The starting design is an antibody Fv set against the large ribosomal subunit protein uL23 from the Patescibacteria group, possibly just one domain of that protein. Every structure and outcome here is a computed prediction, and none has been tested experimentally.

Target sequence: MLKILEPLMTEKSLNLASRGWYSFMVNREAKKREIAQRIGAQFKVHVTNVRTISVKGKTTRTGKKRLLKSASPWKKAMVHLKPNEKIDLFAVETPKK

Starting design: VH: EVQLVESGGGLIQPGGSLRLSCVVSGFTISDNAMSWIRQAPGKGLEWVSVILNDGSIYYADSVKGRFTISRDSSQNTLYLQMNSLRAEDTAVYYCARIRKSNNAWGQGTLVTVSS VL: DIQMTQSPSPLSASVGDRVTITCQASQDVFDLLNWYQQKPGKAPKLLIHDASSLEAGVPSRFSGSGSGTDFTFTISSLQPEDIATYYCQQRFLGTLTFGGGTKVEIK

Here is the predicted structure of the unmutated complex.
Amino acid sequence: MLKILEPLMTEKSLNLASRGWYSFMVNREAKKREIAQRIGAQFKVHVTNVRTISVKGKTTRTGKKRLLKSASPWKKAMVHLKPNEKIDLFAVETPKK
Amino acid sequence: EVQLVESGGGLIQPGGSLRLSCVVSGFTISDNAMSWIRQAPGKGLEWVSVILNDGSIYYADSVKGRFTISRDSSQNTLYLQMNSLRAEDTAVYYCARIRKSNNAWGQGTLVTVSS
Amino acid sequence: DIQMTQSPSPLSASVGDRVTITCQASQDVFDLLNWYQQKPGKAPKLLIHDASSLEAGVPSRFSGSGSGTDFTFTISSLQPEDIATYYCQQRFLGTLTFGGGTKVEIK
């Protein structure tokens, strides 16, 4: 089952977004075409390219909370949009008056 | 009627922890992006954190690793867990609903970090 | 984080003057920029969303323009009740950074 967990927000991903590349965490099994179709439909944009990168899971050992985990079920997807298109994460439908 | 009411502010020593709450009414918290914004005395507005309606979370660089935003849909409440507090975290903390339009803000709760 | 540079700060003008405040983003934020008014002791009030769209109930003397990195907020004829601090705020990709603010005072 394809899941798009969240846009990835780092200094690097913000810089890439200024060049039309948007980063997402997606299900490991997600295929490039499915990623393009899902993001295109969800944000009403035209995805022109998709790249995926495997992501290793991390164990955080900071004392009070430890998360024991195996290999991550997720991967990083980078999608490129048609020029002048944007992803608006705050586009919630306004109630009609 | 839309209302947001912050609470949990107070005086805390540096290195301490504090949890802010924001109870909302007039809308369902999980259907909206919710944010914490702070304002140090006599200073400008500073974004702290946001949780989107899909649950995605983002933090300002100045608070990453120290602050945790969360929400409880059953209580219609937004939270900010603040750890490792510093003097520069002293501010009024606002809870806000962020949309394209029709944003709503609470009255703010004061957090003072001082020995 | 995306930096927002706002000018002037502060600003002093007479009633009836045209007031202009500018905001510059450190990267392209498209039209995803808001303008807020804040009066002392009060929470900020959204005036303009998405660079140029006026919020319901906001007087028509307030306007905004721009896209990309350069944005302008204008009060066409300053009124005494417009004494406040004005902030721009971008909302690109889940970040919500504010400009430094412009305190508007009457001469």

Binder residues carry HC or LC for heavy or light chain, while residues without a prefix belong to the target. Numbering runs sequentially along each chain, not by an antibody scheme.

The Fv sits mainly on the target loop from N84 to A91. HC A33, V50, L52 and I98 and LC R91 and L96 gather around the target's F90. Nearby, D88 forms salt bridges with HC K100 and LC R91, and K86 pairs with LC D31. LC F92 and L93 reach a second surface around the helical L14 and A17 and the strand residue Y22.

Trial 1 is HC I98M + LC R91Y, both in the third CDRs. Both original residues pack against F90, and the arginine also pairs with D88. The variant scores far below the start and has no reliable pose. Tyrosine cannot supply the positive charge, a plausible cause, although the methionine may contribute.

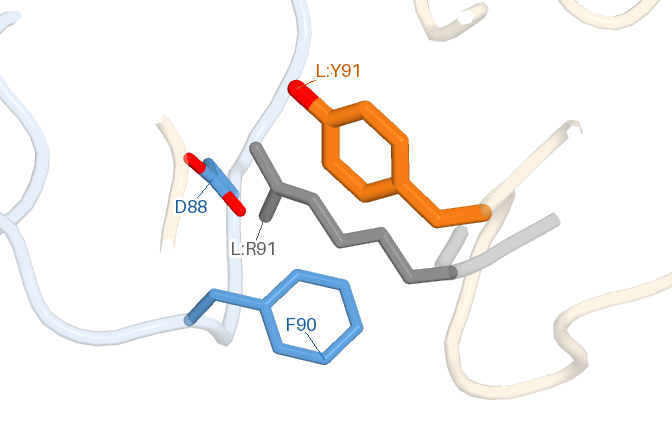
LC R91Y beside the target's D88 and F90, with the old side chain gray, the new one orange and target residues blue. These views use one predicted model apiece and draw its polar contacts as dashes; some don't hold up in repeat predictions, and the text doesn't count them.

Trial 2 combines LC R91V + G94L, replacing the same arginine and a CDR-L3 glycine that grazes L89 and F90. Predicted affinity falls steeply, and the model cannot place the Fv with confidence. Valine forfeits the salt bridge, while leucine may crowd a spot that previously held no side chain.

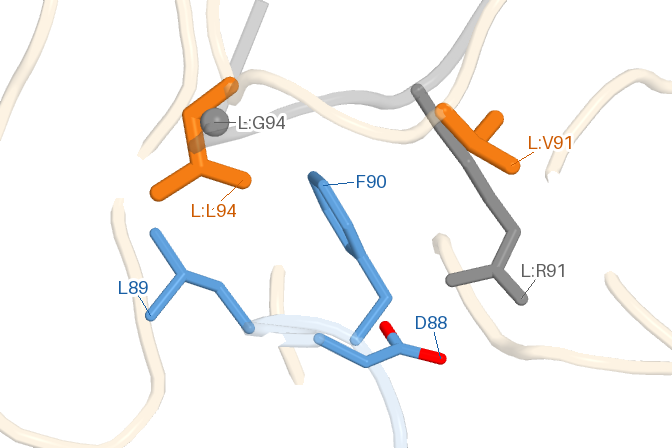
LC R91V + G94L overlaid on the earlier pose, with the target's D88, L89 and F90.

Trial 3 makes LC R91I alone, again at the residue touching D88 and F90. It is predicted to be damaging, and the pose is uncertain. Here the loss belongs to one position. Isoleucine is hydrophobic enough for a phenylalanine neighbour, so what it lacks is probably arginine's reach and charge.

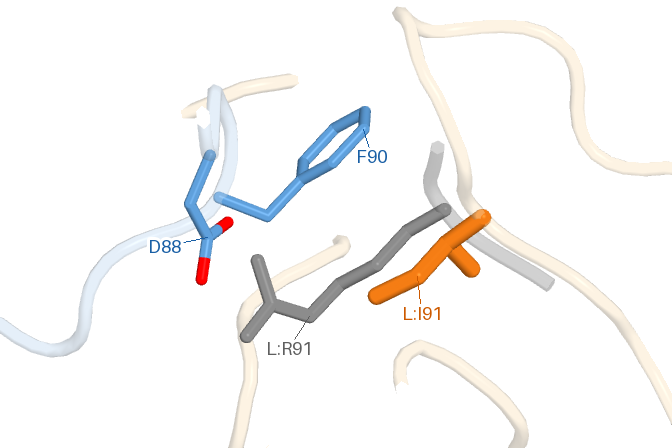
LC R91I with the target's D88 and F90.

Trial 4 pairs HC L52I + LC L32E. The CDR-H2 leucine rests on L89 and F90, the CDR-L1 leucine on K86 and D88. The pair comes out far behind in the prediction, without a settled pose. Glutamate could be repelled by D88, and isoleucine's earlier branching could disturb the fit at F90.

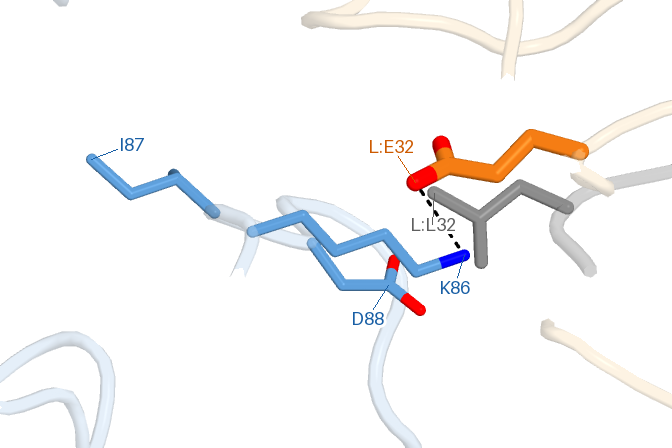
LC L32E with the target's K86, I87 and D88.

Trial 5, LC L32S + G94R, revisits the leucine on K86 and D88 and the glycine near L89 and F90. It scores below the start, with no dependable placement. Serine offers less packing surface, and arginine brings bulk and charge to a hydrophobic patch, so either could be responsible.

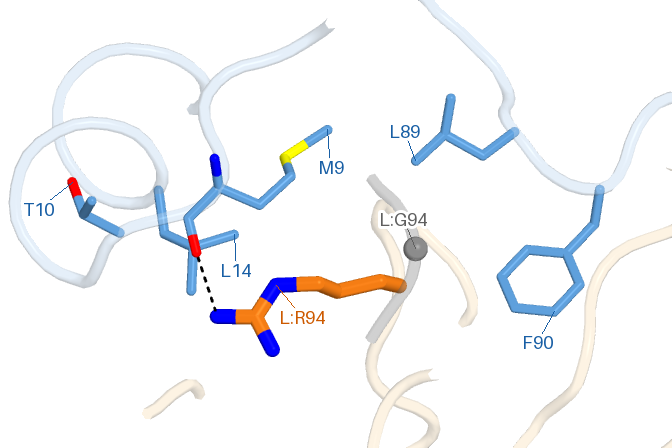
LC G94R with the target's M9, T10, L14, L89 and F90.

Trial 6 is HC D31K, at a CDR-H1 aspartate that only brushes V92. The charge reversal is predicted to be tolerated, with no real gain. The lysine finds no lasting partner, as might be expected at the rim of an interface.

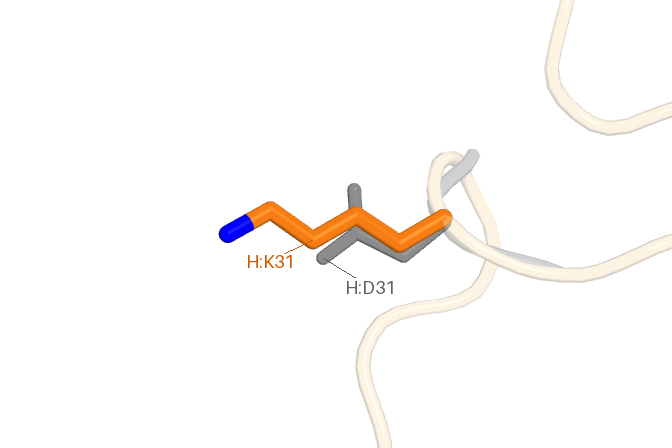
HC D31K, with no target residue close enough to draw.

Trial 7 makes HC N53H in CDR-H2, where the asparagine also lies just within reach of V92. The prediction hardly moves. Histidine makes no persistent contact, which suggests that little depends on this side chain. The starting design remains the working design.

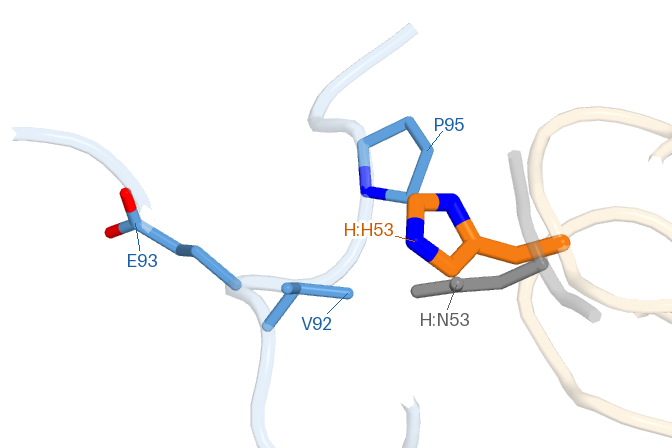
HC N53H with the target's V92, E93 and P95.

Trial 8 joins HC R99K + LC L93W. The CDR-H3 arginine scarcely meets F90, while the CDR-L3 leucine packs against M9, L14, Y22 and I87. Predicted affinity rises sharply, and both edits enter the working design. The tryptophan spreads across P7, L14, A17, Y22, F24, I87 and L89 and hydrogen bonds to the backbone of L8. HC K99 forms a salt bridge with E93, and LC F92 gains contact with L14 and S18. The indole looks well suited, filling a broad hydrophobic hollow while offering its NH to the backbone, but its share cannot be separated from the lysine's.

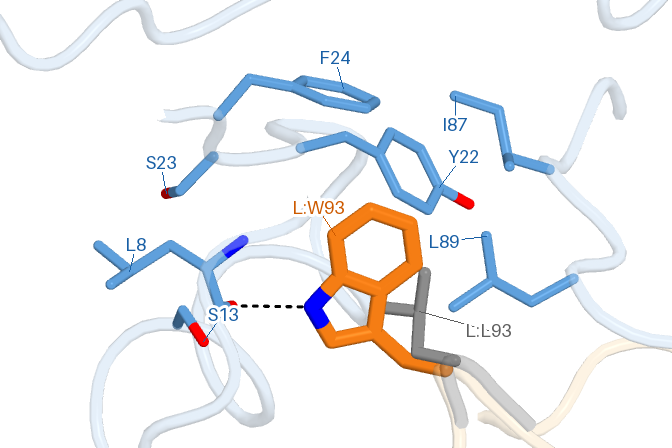
LC L93W with the target's L8, S13, Y22, S23, F24, I87 and L89.

Trial 9 is HC D31E + LC G94K. The aspartate now lightly touches T94, and the glycine skims M9, L89 and F90. The variant scores far below the working design and loses its defined pose. Since HC 31 accepted a charge reversal earlier, I suspect the lysine, which probably has little room among these hydrophobic residues.

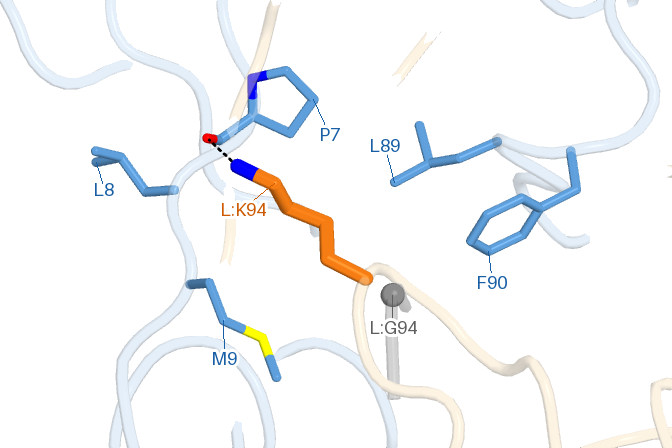
LC G94K with the target's P7, L8, M9, L89 and F90.

Trial 10 makes HC Y58A in CDR-H2. The tyrosine originally hydrogen bonded to the backbone of P7, but in the working design it only packs on M9. The edit is predicted to be advantageous and is carried forward. Alanine still touches M9, so the contacts do not explain the gain. Removing the ring may simply ease crowding.

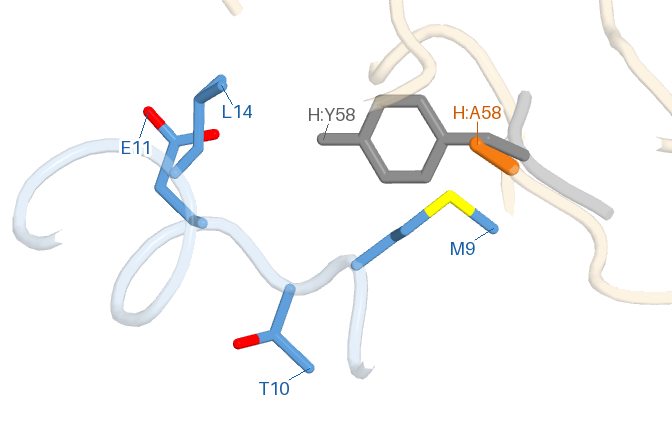
HC Y58A with the target's M9, T10, E11 and L14.

Trial 11 tries HC K99M + LC W93Q. The lysine now rests against V92, with no salt bridge to E93, and the tryptophan fills its hollow and bonds to the L8 backbone. The modelled affinity drops a long way. Methionine keeps the V92 contact, but glutamine retains only L14, A17 and Y22 and loses the backbone bond. LC F30 picks up N84, while LC Q27 and D28 lose their hydrogen bonds to the target helix. The missing indole is the likelier cause, although both positions have again changed together.

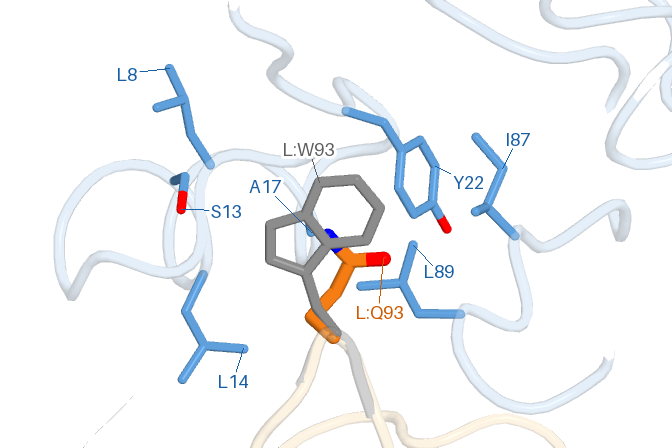
LC W93Q with the target's L8, S13, L14, A17, Y22, I87 and L89.

Trial 12, LC R91Y + L96Y, alters CDR-L3 residues that both pack on F90, the arginine also holding D88. It is predicted to be severely damaging, and no convincing pose emerges. Beyond the lost charge, the added rings may take up the space that F90 needs.

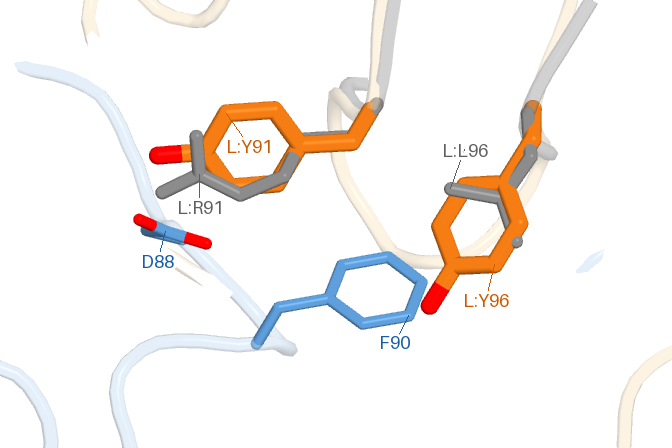
LC R91Y + L96Y overlaid on the earlier pose, with the target's D88 and F90.

Trial 13 is LC L32Y + R91F. The leucine lies against K86 and D88, and the arginine against D88 and F90. This pair lands far behind in the prediction, with its placement unresolved. Phenylalanine could in principle stack on F90, but it offers D88 no counter-charge, and the tyrosine may crowd the same loop.

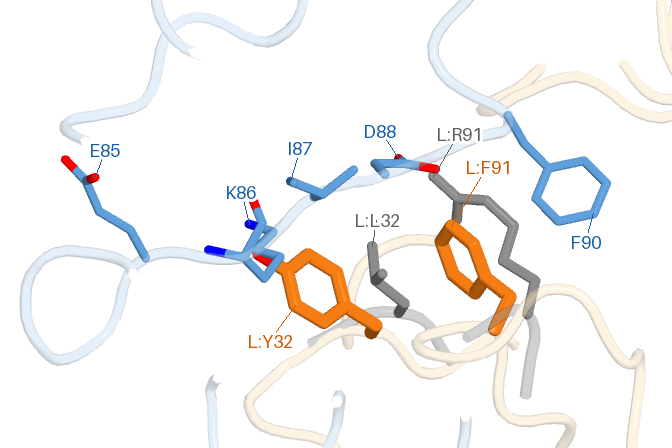
LC L32Y + R91F overlaid on the earlier pose, with the target's E85, K86, I87, D88 and F90.

Trial 14 brings in HC L52E + LC F30D. The leucine now covers M9, L89 and F90, and the CDR-L1 phenylalanine leans on K86. Predicted affinity falls heavily, and the model settles on no clear pose. Burying a carboxylate among hydrophobic side chains is probably costly, and any attraction between the aspartate and K86 does not rescue the pair.

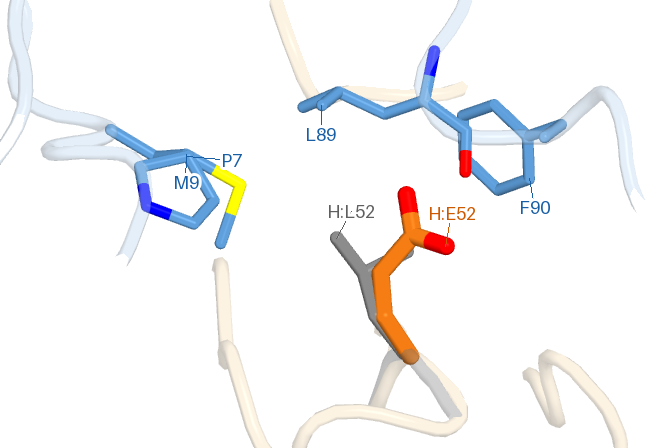
HC L52E overlaid on the earlier pose, with the target's P7, M9, L89 and F90.

Trial 15 makes HC V50I + L52F, enlarging the CDR-H2 valine on F90 and the leucine on M9, L89 and F90. It scores below the working design. Both new residues keep the same partners. HC K100 trades its backbone hydrogen bond with F90 for a packing contact, LC Q27 loses its bonds to L14 and S18, and LC F30 gains N84. The extra bulk seems to nudge the whole Fv, implying that the pocket around F90 is already full.

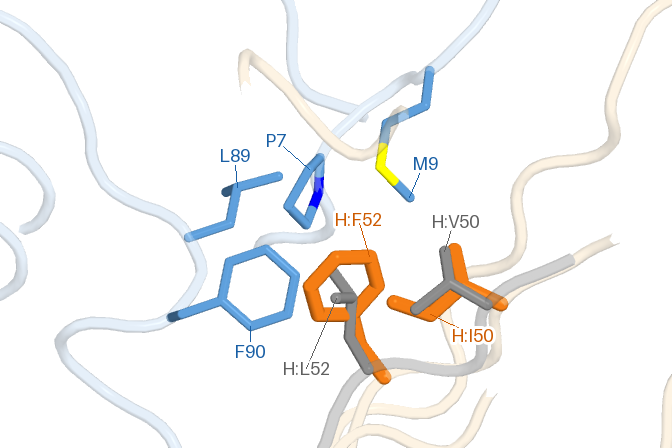
HC V50I + L52F with the target's P7, M9, L89 and F90.

Trial 16 combines HC A58L + LC R91F, at the alanine on M9 and the arginine on D88 and F90. The variant comes out well behind in the prediction and lacks a trustworthy pose. Every replacement of this arginine has accompanied a loss, so the result says little about leucine at HC 58.

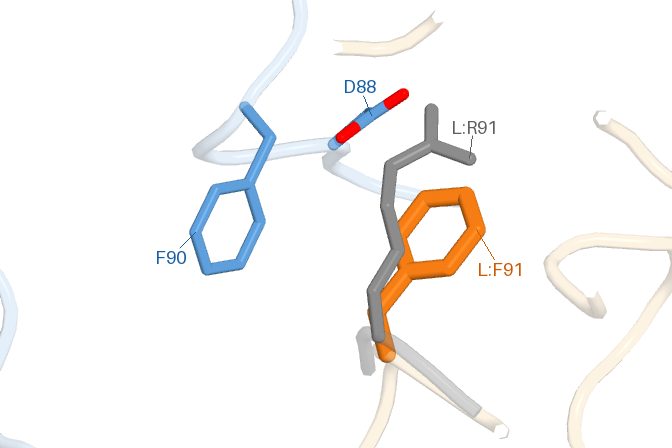
LC R91F overlaid on the earlier pose, with the target's D88 and F90.

Trial 17 is HC D54W + LC Q27R. The CDR-H2 aspartate just reaches P7, while the CDR-L1 glutamine packs on S18 and hydrogen bonds to it and to the L14 backbone. The pair comes out ahead in the prediction and becomes the working design. The tryptophan lies across E6, P7, F43, L89 and V92 and bonds to the backbone of L5. Nearby, HC S56 now bonds to E6 and the P7 backbone and touches M9. The arginine keeps only a hydrogen bond to S18, and LC D28 loses its own. Covering a further, largely hydrophobic patch and removing an acid near E6 probably account for the gain, though neither edit is tested alone.

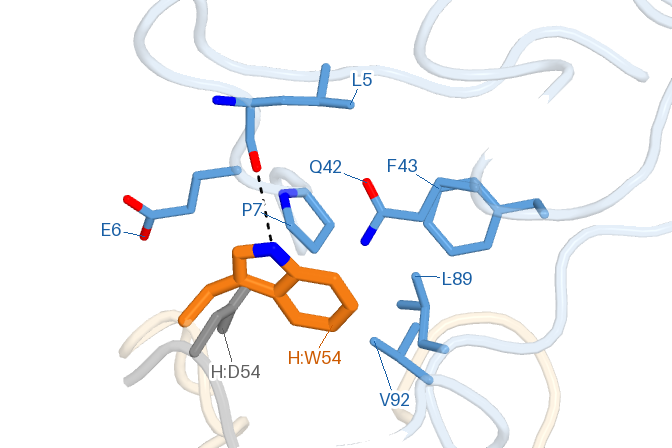
HC D54W with the target's L5, E6, P7, Q42, F43, L89 and V92.

Trial 18 makes HC I29V + K100R. The CDR-H1 isoleucine has no steady contact with the target. The CDR-H3 lysine pairs with D88, packs on A91 and bonds backbone to backbone with F90. The variant scores level with the working design and is not carried forward. Arginine preserves all of those interactions, valine stays clear of the target, and HC N53 gains a bond to the V92 backbone. Either long basic side chain seems to serve at HC 100.

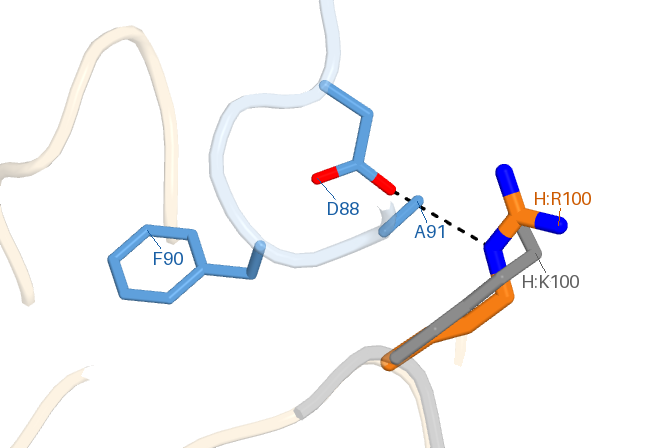
HC K100R with the target's D88, F90 and A91.

The best design overall is the one from trial 17, carrying HC D54W + Y58A + R99K and LC Q27R + L93W. It scores far above the start, and its interface is modelled with confidence.

Final design: VH: EVQLVESGGGLIQPGGSLRLSCVVSGFTISDNAMSWIRQAPGKGLEWVSVILNWGSIAYADSVKGRFTISRDSSQNTLYLQMNSLRAEDTAVYYCARIKKSNNAWGQGTLVTVSS VL: DIQMTQSPSPLSASVGDRVTITCQASRDVFDLLNWYQQKPGKAPKLLIHDASSLEAGVPSRFSGSGSGTDFTFTISSLQPEDIATYYCQQRFWGTLTFGGGTKVEIK

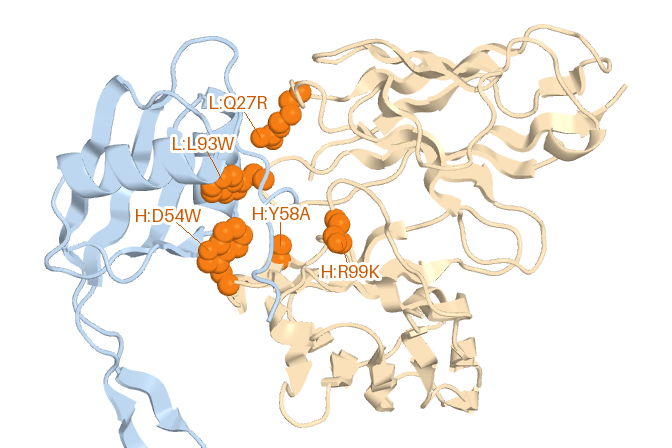
The final complex, with the target pale blue, the binder pale orange and side chains that differ from the start as orange spheres.

The predictions favor a binder that encloses the target's F90 snugly and meets D88 with positive charge. That means keeping the modest hydrophobic side chains at HC 33, 50, 52 and 98 and LC 96, with arginine at LC 91 and lysine or arginine at HC 100. Along the same loop, LC L32 packs on K86 and LC D31 pairs with it. On either side of this core, the favored designs place tryptophans on hydrophobic surfaces with an available backbone partner: LC 93 in the hollow around L14, Y22 and F24, and HC 54 over P7, F43 and V92. Alanine is preferred to tyrosine at HC 58, while HC 31 and 53 appear permissive.

The clearest thing to avoid is an uncharged replacement for LC R91. On the weaker evidence of paired edits, the predictions also discourage a large side chain at LC 94, replacing LC L32, extra bulk around F90, and acidic residues against the hydrophobic patch or beside D88.